Biochemist: The target is the phage XkdN-like protein.

Target sequence: MTEDEKKATVRKYENDILGGLMAAAAYKTDAEEAVPIEIKRNGAVVLSFRIRPMGEDEYLKCKKDNTNYKRNKQLGTRVAESVDAARYRAQLIYEATVEEDRDKIWDNRDAWKNLNVLNGTDLVEVVLKSGEKDEILAKLDEISGYQPTMEDVAKN

Starting minibinder sequence: SDIEFRGQELDFRPRQSGDRKYSSAIYYDPNDGDTPAFAIYRYTDDDGEEKFAVRDAYDNNVLYNADDVDDALEIMDDALQ

Predicted structure:
Amino acid sequence: MTEDEKKATVRKYENDILGGLMAAAAYKTDAEEAVPIEIKRNGAVVLSFRIRPMGEDEYLKCKKDNTNYKRNKQLGTRVAESVDAARYRAQLIYEATVEEDRDKIWDNRDAWKNLNVLNGTDLVEVVLKSGEKDEILAKLDEISGYQPTMEDVAKN
Amino acid sequence: SDIEFRGQELDFRPRQSGDRKYSSAIYYDPNDGDTPAFAIYRYTDDDGEEKFAVRDAYDNNVLYNADDVDDALEIMDDALQ
């Protein structure tokens, strides 16, 4: 069934449970679901990229992946301490950025060198202001249909 | 910057993440000077004490907290053993 046929099926069968289930289950690419983000400084757009919806499992993975550890010098082991909320938020933006835009912007190796950062997530953290991240994350939550609870933030 | 690790001067640059101000430097792979191997972070904690943290490029979803610069350098040195 083509994308146009899937859309027509949903419109024709708005009261039809099967048509609704088929439309909801239809696969869409990141580009088809993505929304644009513009970063403005002094009235000019300095950065533009697209973000795509993220699943609950992807949010939880980003939270888990940003666990801070303390090295035990005597034993050479590591102990979980806390979740780095600031880096978690940066990683959400990095992962939500559609792959084509992420490759050009956040994974730009010349930018890493010039801005002295380790990777794309660190680049997001350095480049974007807190209010810009807040606005992007609010949009991400909206398009994803996922709203992390305070319990989810505190789990690690 | 006066801090060196394995022949590289660590160029700490001021950074801000949210409301937190810190500085960071990158230790580059000695065999490929454009490839980051570690990030070192330097900040002041709530008690006014200078603290450090290290992130390894091969385990970059983990941040190791360090109580001083010697602890941070040891973390990197141990990872390169």

Structural biologist: Nothing here has been measured in an assay; the structures and all effects on binding are a model's predictions.

Biochemist: What does R13Y, in a binder loop, do?

Structural biologist: It is predicted to diminish binding, so the starting design remains the current lead. The arginine rests against the target's N116. With a stiffer, uncharged tyrosine there, the binder cannot be placed reliably, which leaves no new contacts to interpret.

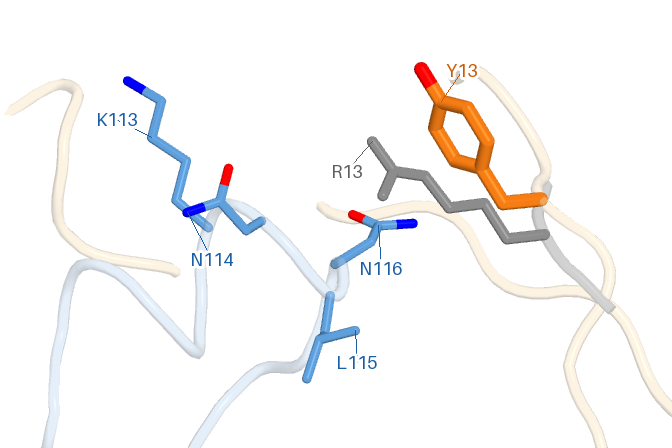
R13Y beside target residues K113, N114, L115 and N116, with the old side chain gray, the new one orange and the target's residues blue. In every panel, a dashed line is a polar contact in that particular model; only those that persist from model to model count as bonds in the text.

Biochemist: How about the loop edits Q16R and R20S, together with A39Y in the second strand?

Structural biologist: That mutant is predicted to destabilize the complex severely, and its pose is uncertain. In the current lead, Q16 grazes the target's E125, R20 forms a salt bridge with target D84, and A39 sits against target L118. Losing the bridge or forcing a ring into an alanine's space could each hurt, but I can't separate them.

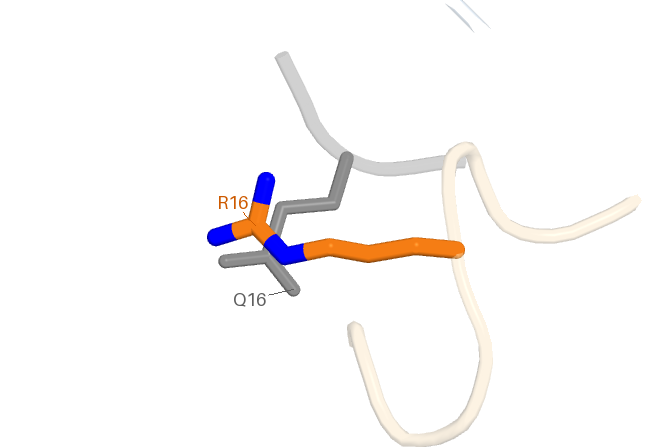
Q16R, with the mutant laid onto the earlier design's pose and no target residue near enough to draw.

Biochemist: And D59Q in a loop, A66W in the fourth strand and E74Y in the helix?

Structural biologist: Predicted binding is about the same, so none is kept. Q59 gives up the aspartate's salt bridge to target R78, Y74 loses a glancing touch with target K73, and position 66 has no lasting contact either way. The binder also shifts: its N60 gains a hydrogen bond to target R87, while its Y41, V62 and L63 lose contacts. Why those losses cost so little is unclear.

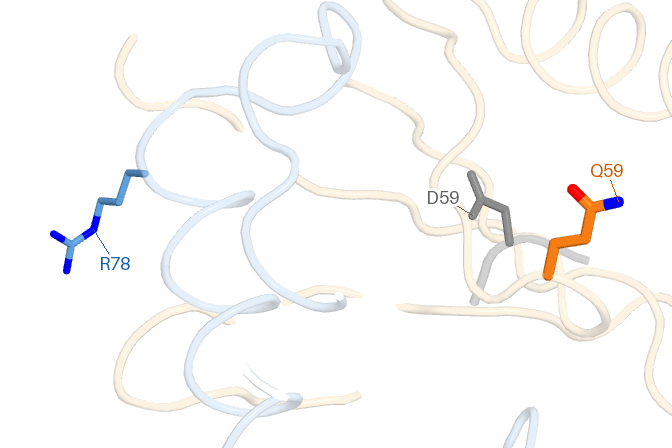
D59Q, shown with the target's R78.

Biochemist: What happens with I26V, in the first strand?

Structural biologist: The edit is predicted to destabilize the complex and is dropped. Isoleucine lies across the target's N116, V117 and L118. Valine is just a carbon smaller, yet no dependable pose emerges, suggesting that the extra reach matters against this target loop.

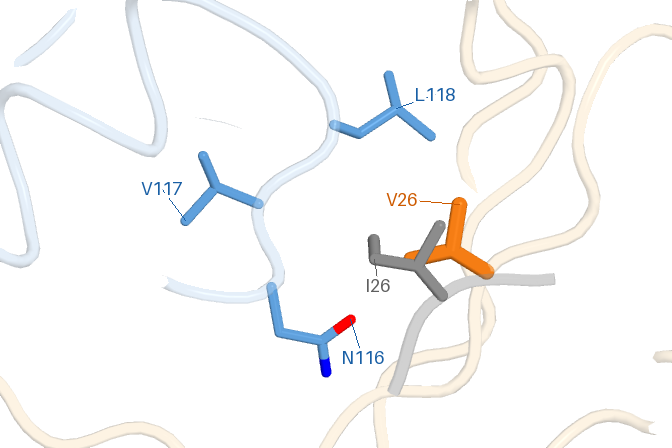
I26V beside target residues N116, V117 and L118.

Biochemist: What about the loop edit R15Q?

Structural biologist: This is predicted to boost binding, and the mutant becomes the current lead. Arginine hydrogen-bonds to the backbone of target L115; glutamine reaches the backbone of both L115 and N116. The binder's S24 also gains a bond to the backbone of that N116. A shorter, neutral amide may let the binder settle more snugly against the loop.

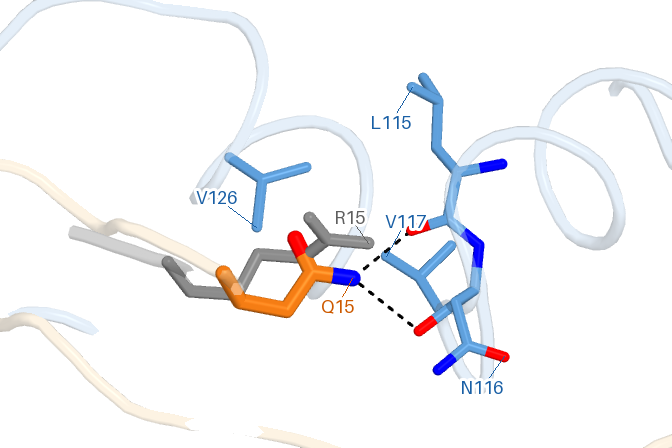
R15Q with the target's L115, N116, V117 and V126.

Biochemist: With Q15 in place, how does D71E in the helix fare?

Structural biologist: The complex's predicted stability is essentially unchanged, so the current lead keeps D71. The longer acid trades salt bridges with the target's R71 and K73 for a bridge to its K70, and binder I26 picks up contact with target L118. This basic stretch seems to offer alternative partners of similar value.

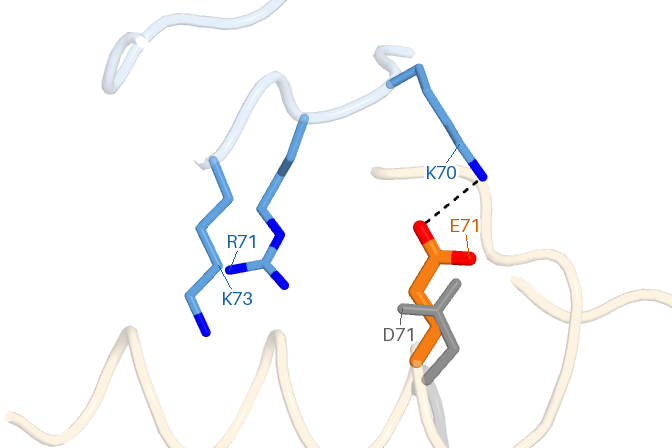
D71E near target residues K70, R71 and K73.

Biochemist: Back in the first strand, what does I26P do?

Structural biologist: It is predicted to diminish binding sharply. In the current lead, I26 leans on target N116 and V117, whereas the mutant has no trustworthy placement. Proline lacks the backbone NH used in strand pairing, so it may distort the sheet as well as remove packing.

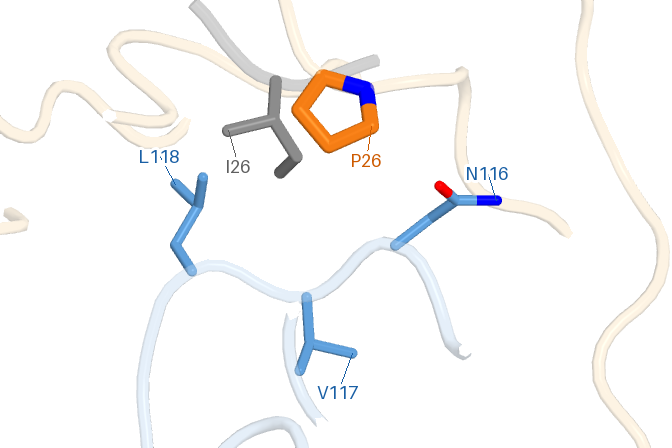
I26P alongside the target's N116, V117 and L118.

Biochemist: And R55W, in the third strand?

Structural biologist: Tryptophan there is predicted to destabilize the complex greatly. Although R55 lies close to a like charge, the target's R87, it packs against both that residue and target L118. The mutant's pose is unresolved, but I suspect a broad, rigid ring cannot fit where the flexible arginine does.

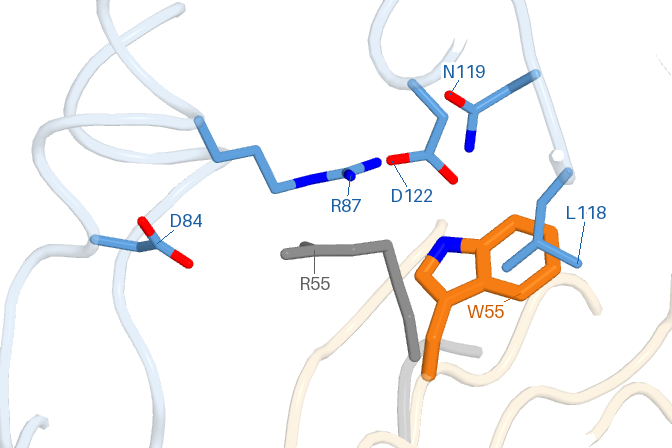
R55W among target residues D84, R87, L118, N119 and D122.

Biochemist: What comes of combining R20I in the loop, A39V in the second strand and D78S in the helix?

Structural biologist: Together they are predicted to diminish binding drastically, with no convincing pose. The current lead's R20 pairs with target D84 and E125, its D78 pairs with target R71, and its A39 touches target L118. The edits remove those complementary charges and add a branched side chain beside L118; any of these changes could be responsible.

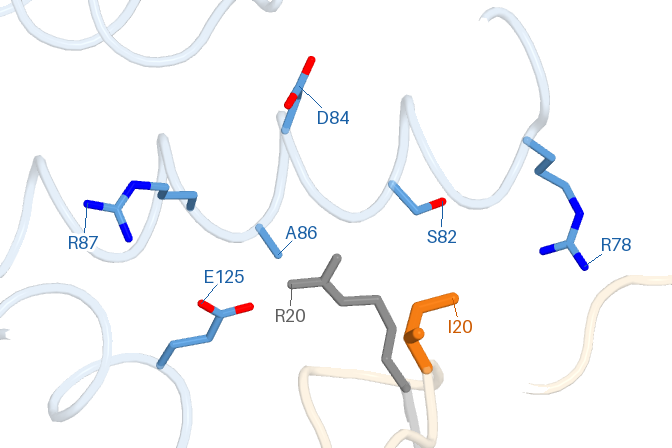
R20I with target residues R78, S82, D84, A86, R87 and E125.

Biochemist: How does Y28V, in the first strand, compare?

Structural biologist: It is predicted to destabilize the complex, so tyrosine stays. The ring lies against the target's K113, while valine makes no persistent contact, probably because it is too short. A new salt bridge from binder R55 to target D122 apparently doesn't compensate.

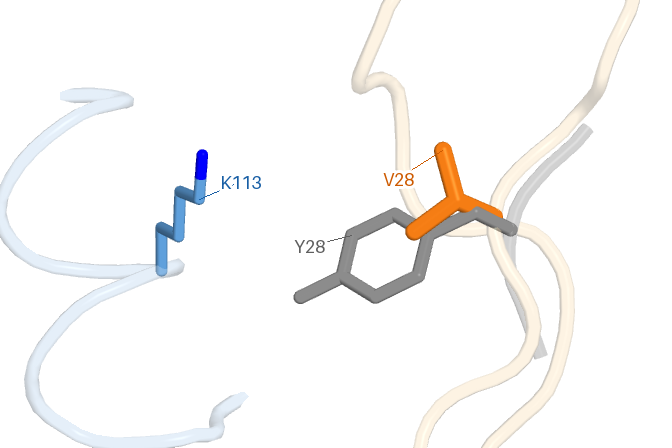
Y28V and the target's K113.

Biochemist: What about N65T, in the fourth strand?

Structural biologist: Predicted binding holds about level, and the edit isn't adopted. N65 pairs backbone to backbone with target Y69 and hydrogen-bonds to target E81; threonine maintains neither. Meanwhile binder N61 gains packing against target D65 and loses its bond to target N119. These contacts don't explain the tolerance.

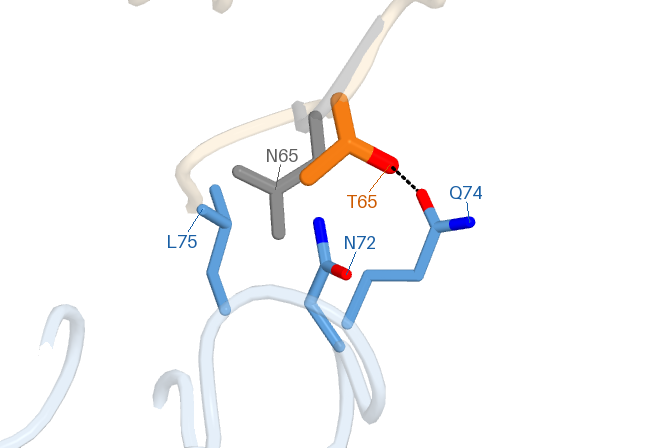
N65T, with the old binder laid onto the new pose and target residues N72, Q74 and L75 drawn.

Biochemist: Suppose the reversal Q15R comes with A39Q and, in the fourth strand, L63R?

Structural biologist: That combination is predicted to destabilize the complex markedly. R15 only skims target N116 and V117, giving up glutamine's bonds to the target backbone, while Q39 still meets target L118. R63 keeps leucine's packing with target N68 and backbone pairing with target Y69. It adds a hydrogen bond to N68 and a salt bridge to target D84, but brings positive charge near target R87. Elsewhere, binder S24 loses bonds to target N116, and binder P36 leaves target W112. Loosening around N116 is a plausible cause, though no single edit can be blamed for the whole loss.

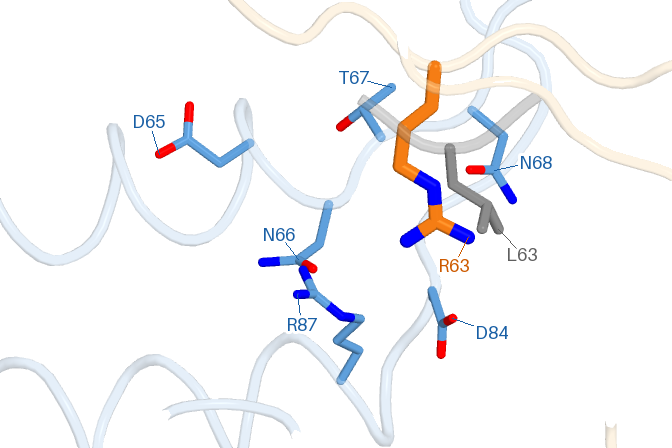
L63R amid the target's D65, N66, T67, N68, D84 and R87.

Biochemist: What does S24G do in the first strand?

Structural biologist: It is predicted to diminish binding steeply. Glycine retains the bond from its own backbone to target N116, but loses those that serine's hydroxyl makes to that residue's backbone and side chain. Binder I26 gains contact with target L118, evidently to little benefit. Both the missing hydroxyl and a floppier strand could contribute.

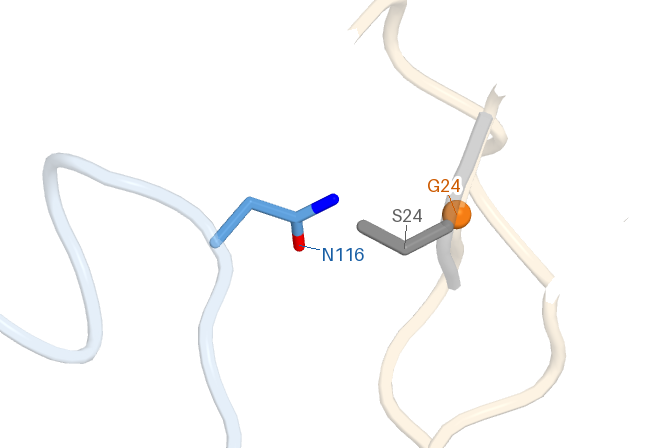
S24G next to the target's N116.

Biochemist: And Y27F in the first strand, with L63S and D71E?

Structural biologist: This mutant is predicted to stabilize the complex substantially, and all three edits pass into the current lead. Neither ring at position 27 steadily touches the target. S63 preserves the packing with target N68 and the backbone pairing with target Y69, and E71 again swaps the target's R71 and K73 for K70. D71E alone made little difference, which points to the other edits or to the combination. The contacts don't account for so large a gain.

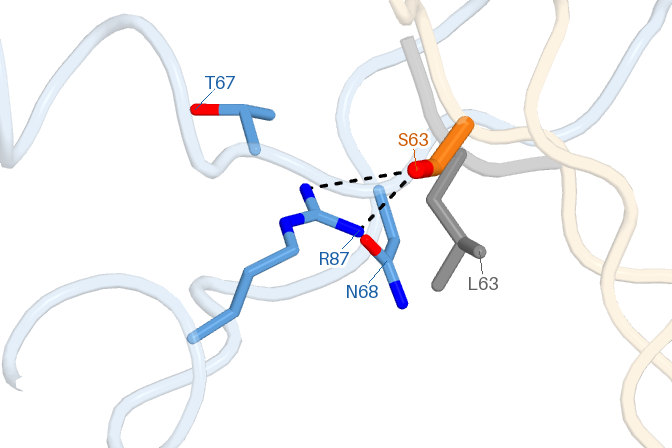
L63S with target residues T67, N68 and R87.

Biochemist: What about S1G, at the binder's amino terminus?

Structural biologist: No appreciable change in binding is predicted, and serine stays. Neither residue holds a contact with the target, which fits that result.

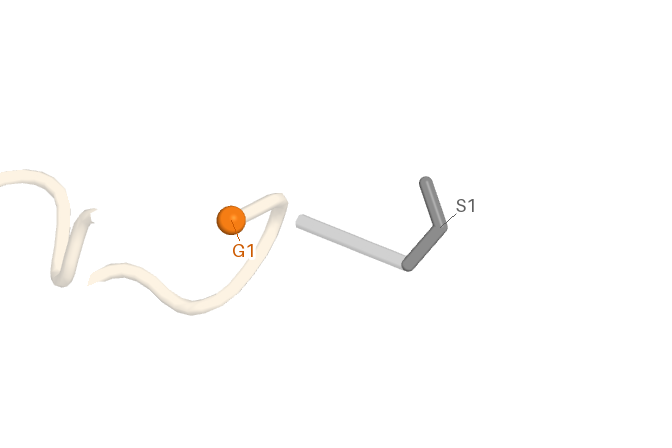
S1G, with the old binder laid onto the new pose and no target residue within drawing range.

Biochemist: How does the loop edit A57I turn out?

Structural biologist: Isoleucine is predicted to destabilize the complex severely. Alanine nestles against target L118, but the larger residue hardly reaches it, and a new salt bridge from binder D78 to target K73 brings no rescue. Presumably there is too little room for a branched side chain to sit as the methyl group does.

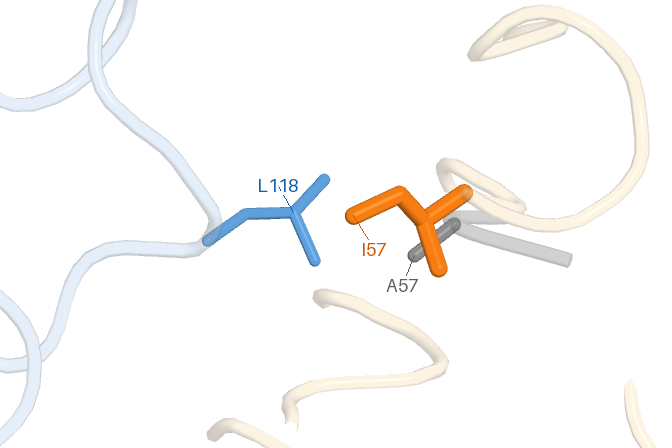
A57I beside the target's L118.

Biochemist: What happens with Q15F?

Structural biologist: It is predicted to boost binding, making this mutant the current lead. Glutamine's bonds to the backbone of target L115 and N116 give way to ring packing against D122, E125 and V126 on a target helix. Binder D19 gains a hydrogen bond to target S130 and a salt bridge to target K133, despite nearing the like-charged E125. Binder R13 and S24 lose hydrogen bonds to target N114 and N116, respectively. Covering the valine and the acids' carbon stems, helped by D19, probably outweighs those losses.

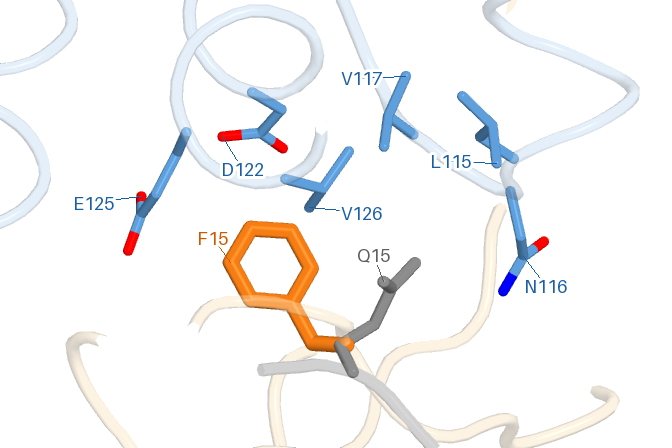
Q15F with target residues L115, N116, V117, D122, E125 and V126.

Biochemist: And F15R, restoring the original residue in this setting?

Structural biologist: Arginine is predicted to diminish binding, so F15 is retained. R15 bonds to the backbone of target L115 and N116 and still touches target V126, but the packing with D122 and E125 goes, as do binder D19's links to target S130 and K133. Binder Y28 gains contacts with target K113 and N116, and binder G33 with K113. Engaging the target's helical surface seems to be worth more than these.

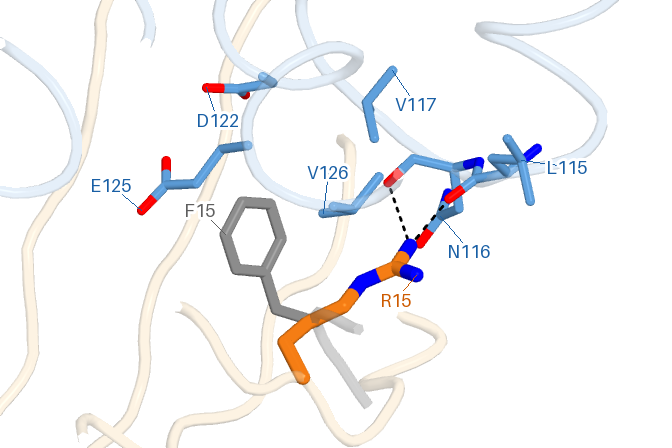
F15R against the target's L115, N116, V117, D122, E125 and V126.

Biochemist: Which design comes out best overall?

Structural biologist: The one carrying R15F, Y27F, L63S and D71E. Relative to the start, it is predicted to boost binding greatly, and its interface is modelled with confidence.

Final sequence: SDIEFRGQELDFRPFQSGDRKYSSAIFYDPNDGDTPAFAIYRYTDDDGEEKFAVRDAYDNNVSYNADDVDEALEIMDDALQ

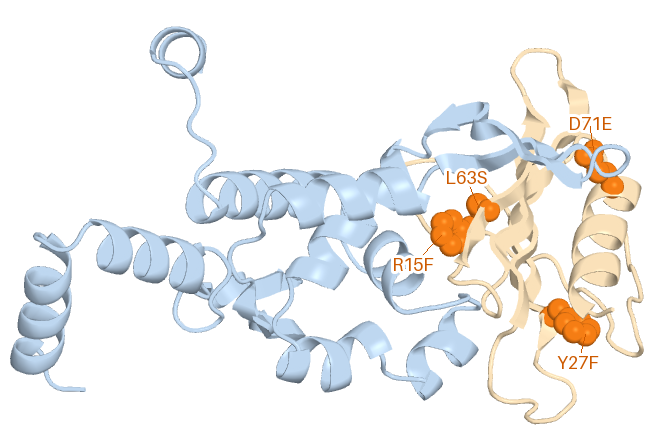
The whole final complex, with the target pale blue, the binder pale orange and side chains that differ from the start as orange spheres.

Biochemist: So what does this target want from a binder?

Structural biologist: The predictions favor a close fit around the target loop from N116 to L118. On the binder, that means serine at 24 for hydrogen bonding, isoleucine at 26, a flexible arginine at 55 and a small alanine at 57. Alanine probably suits 39 too, though it changed only alongside other edits. At 15, phenylalanine against the target helix is preferred to glutamine or arginine, and at 28 tyrosine is preferred to valine.

The binder's fourth strand pairs with the target's backbone at Y69, with serine at 63 favored in company with F27 and E71. Around it, the favored design matches charges: binder R20 faces target D84 and E125, binder D19 meets target K133, and binder acids at 67, 71, 74 and 78 face the target's K70, R71 and K73.

The predictions argue against bulky replacements beside target L118, glycine at binder position 24, proline or valine at 26, and tyrosine at 13. Removing binder R20 also looks risky, though that evidence comes only from combined edits.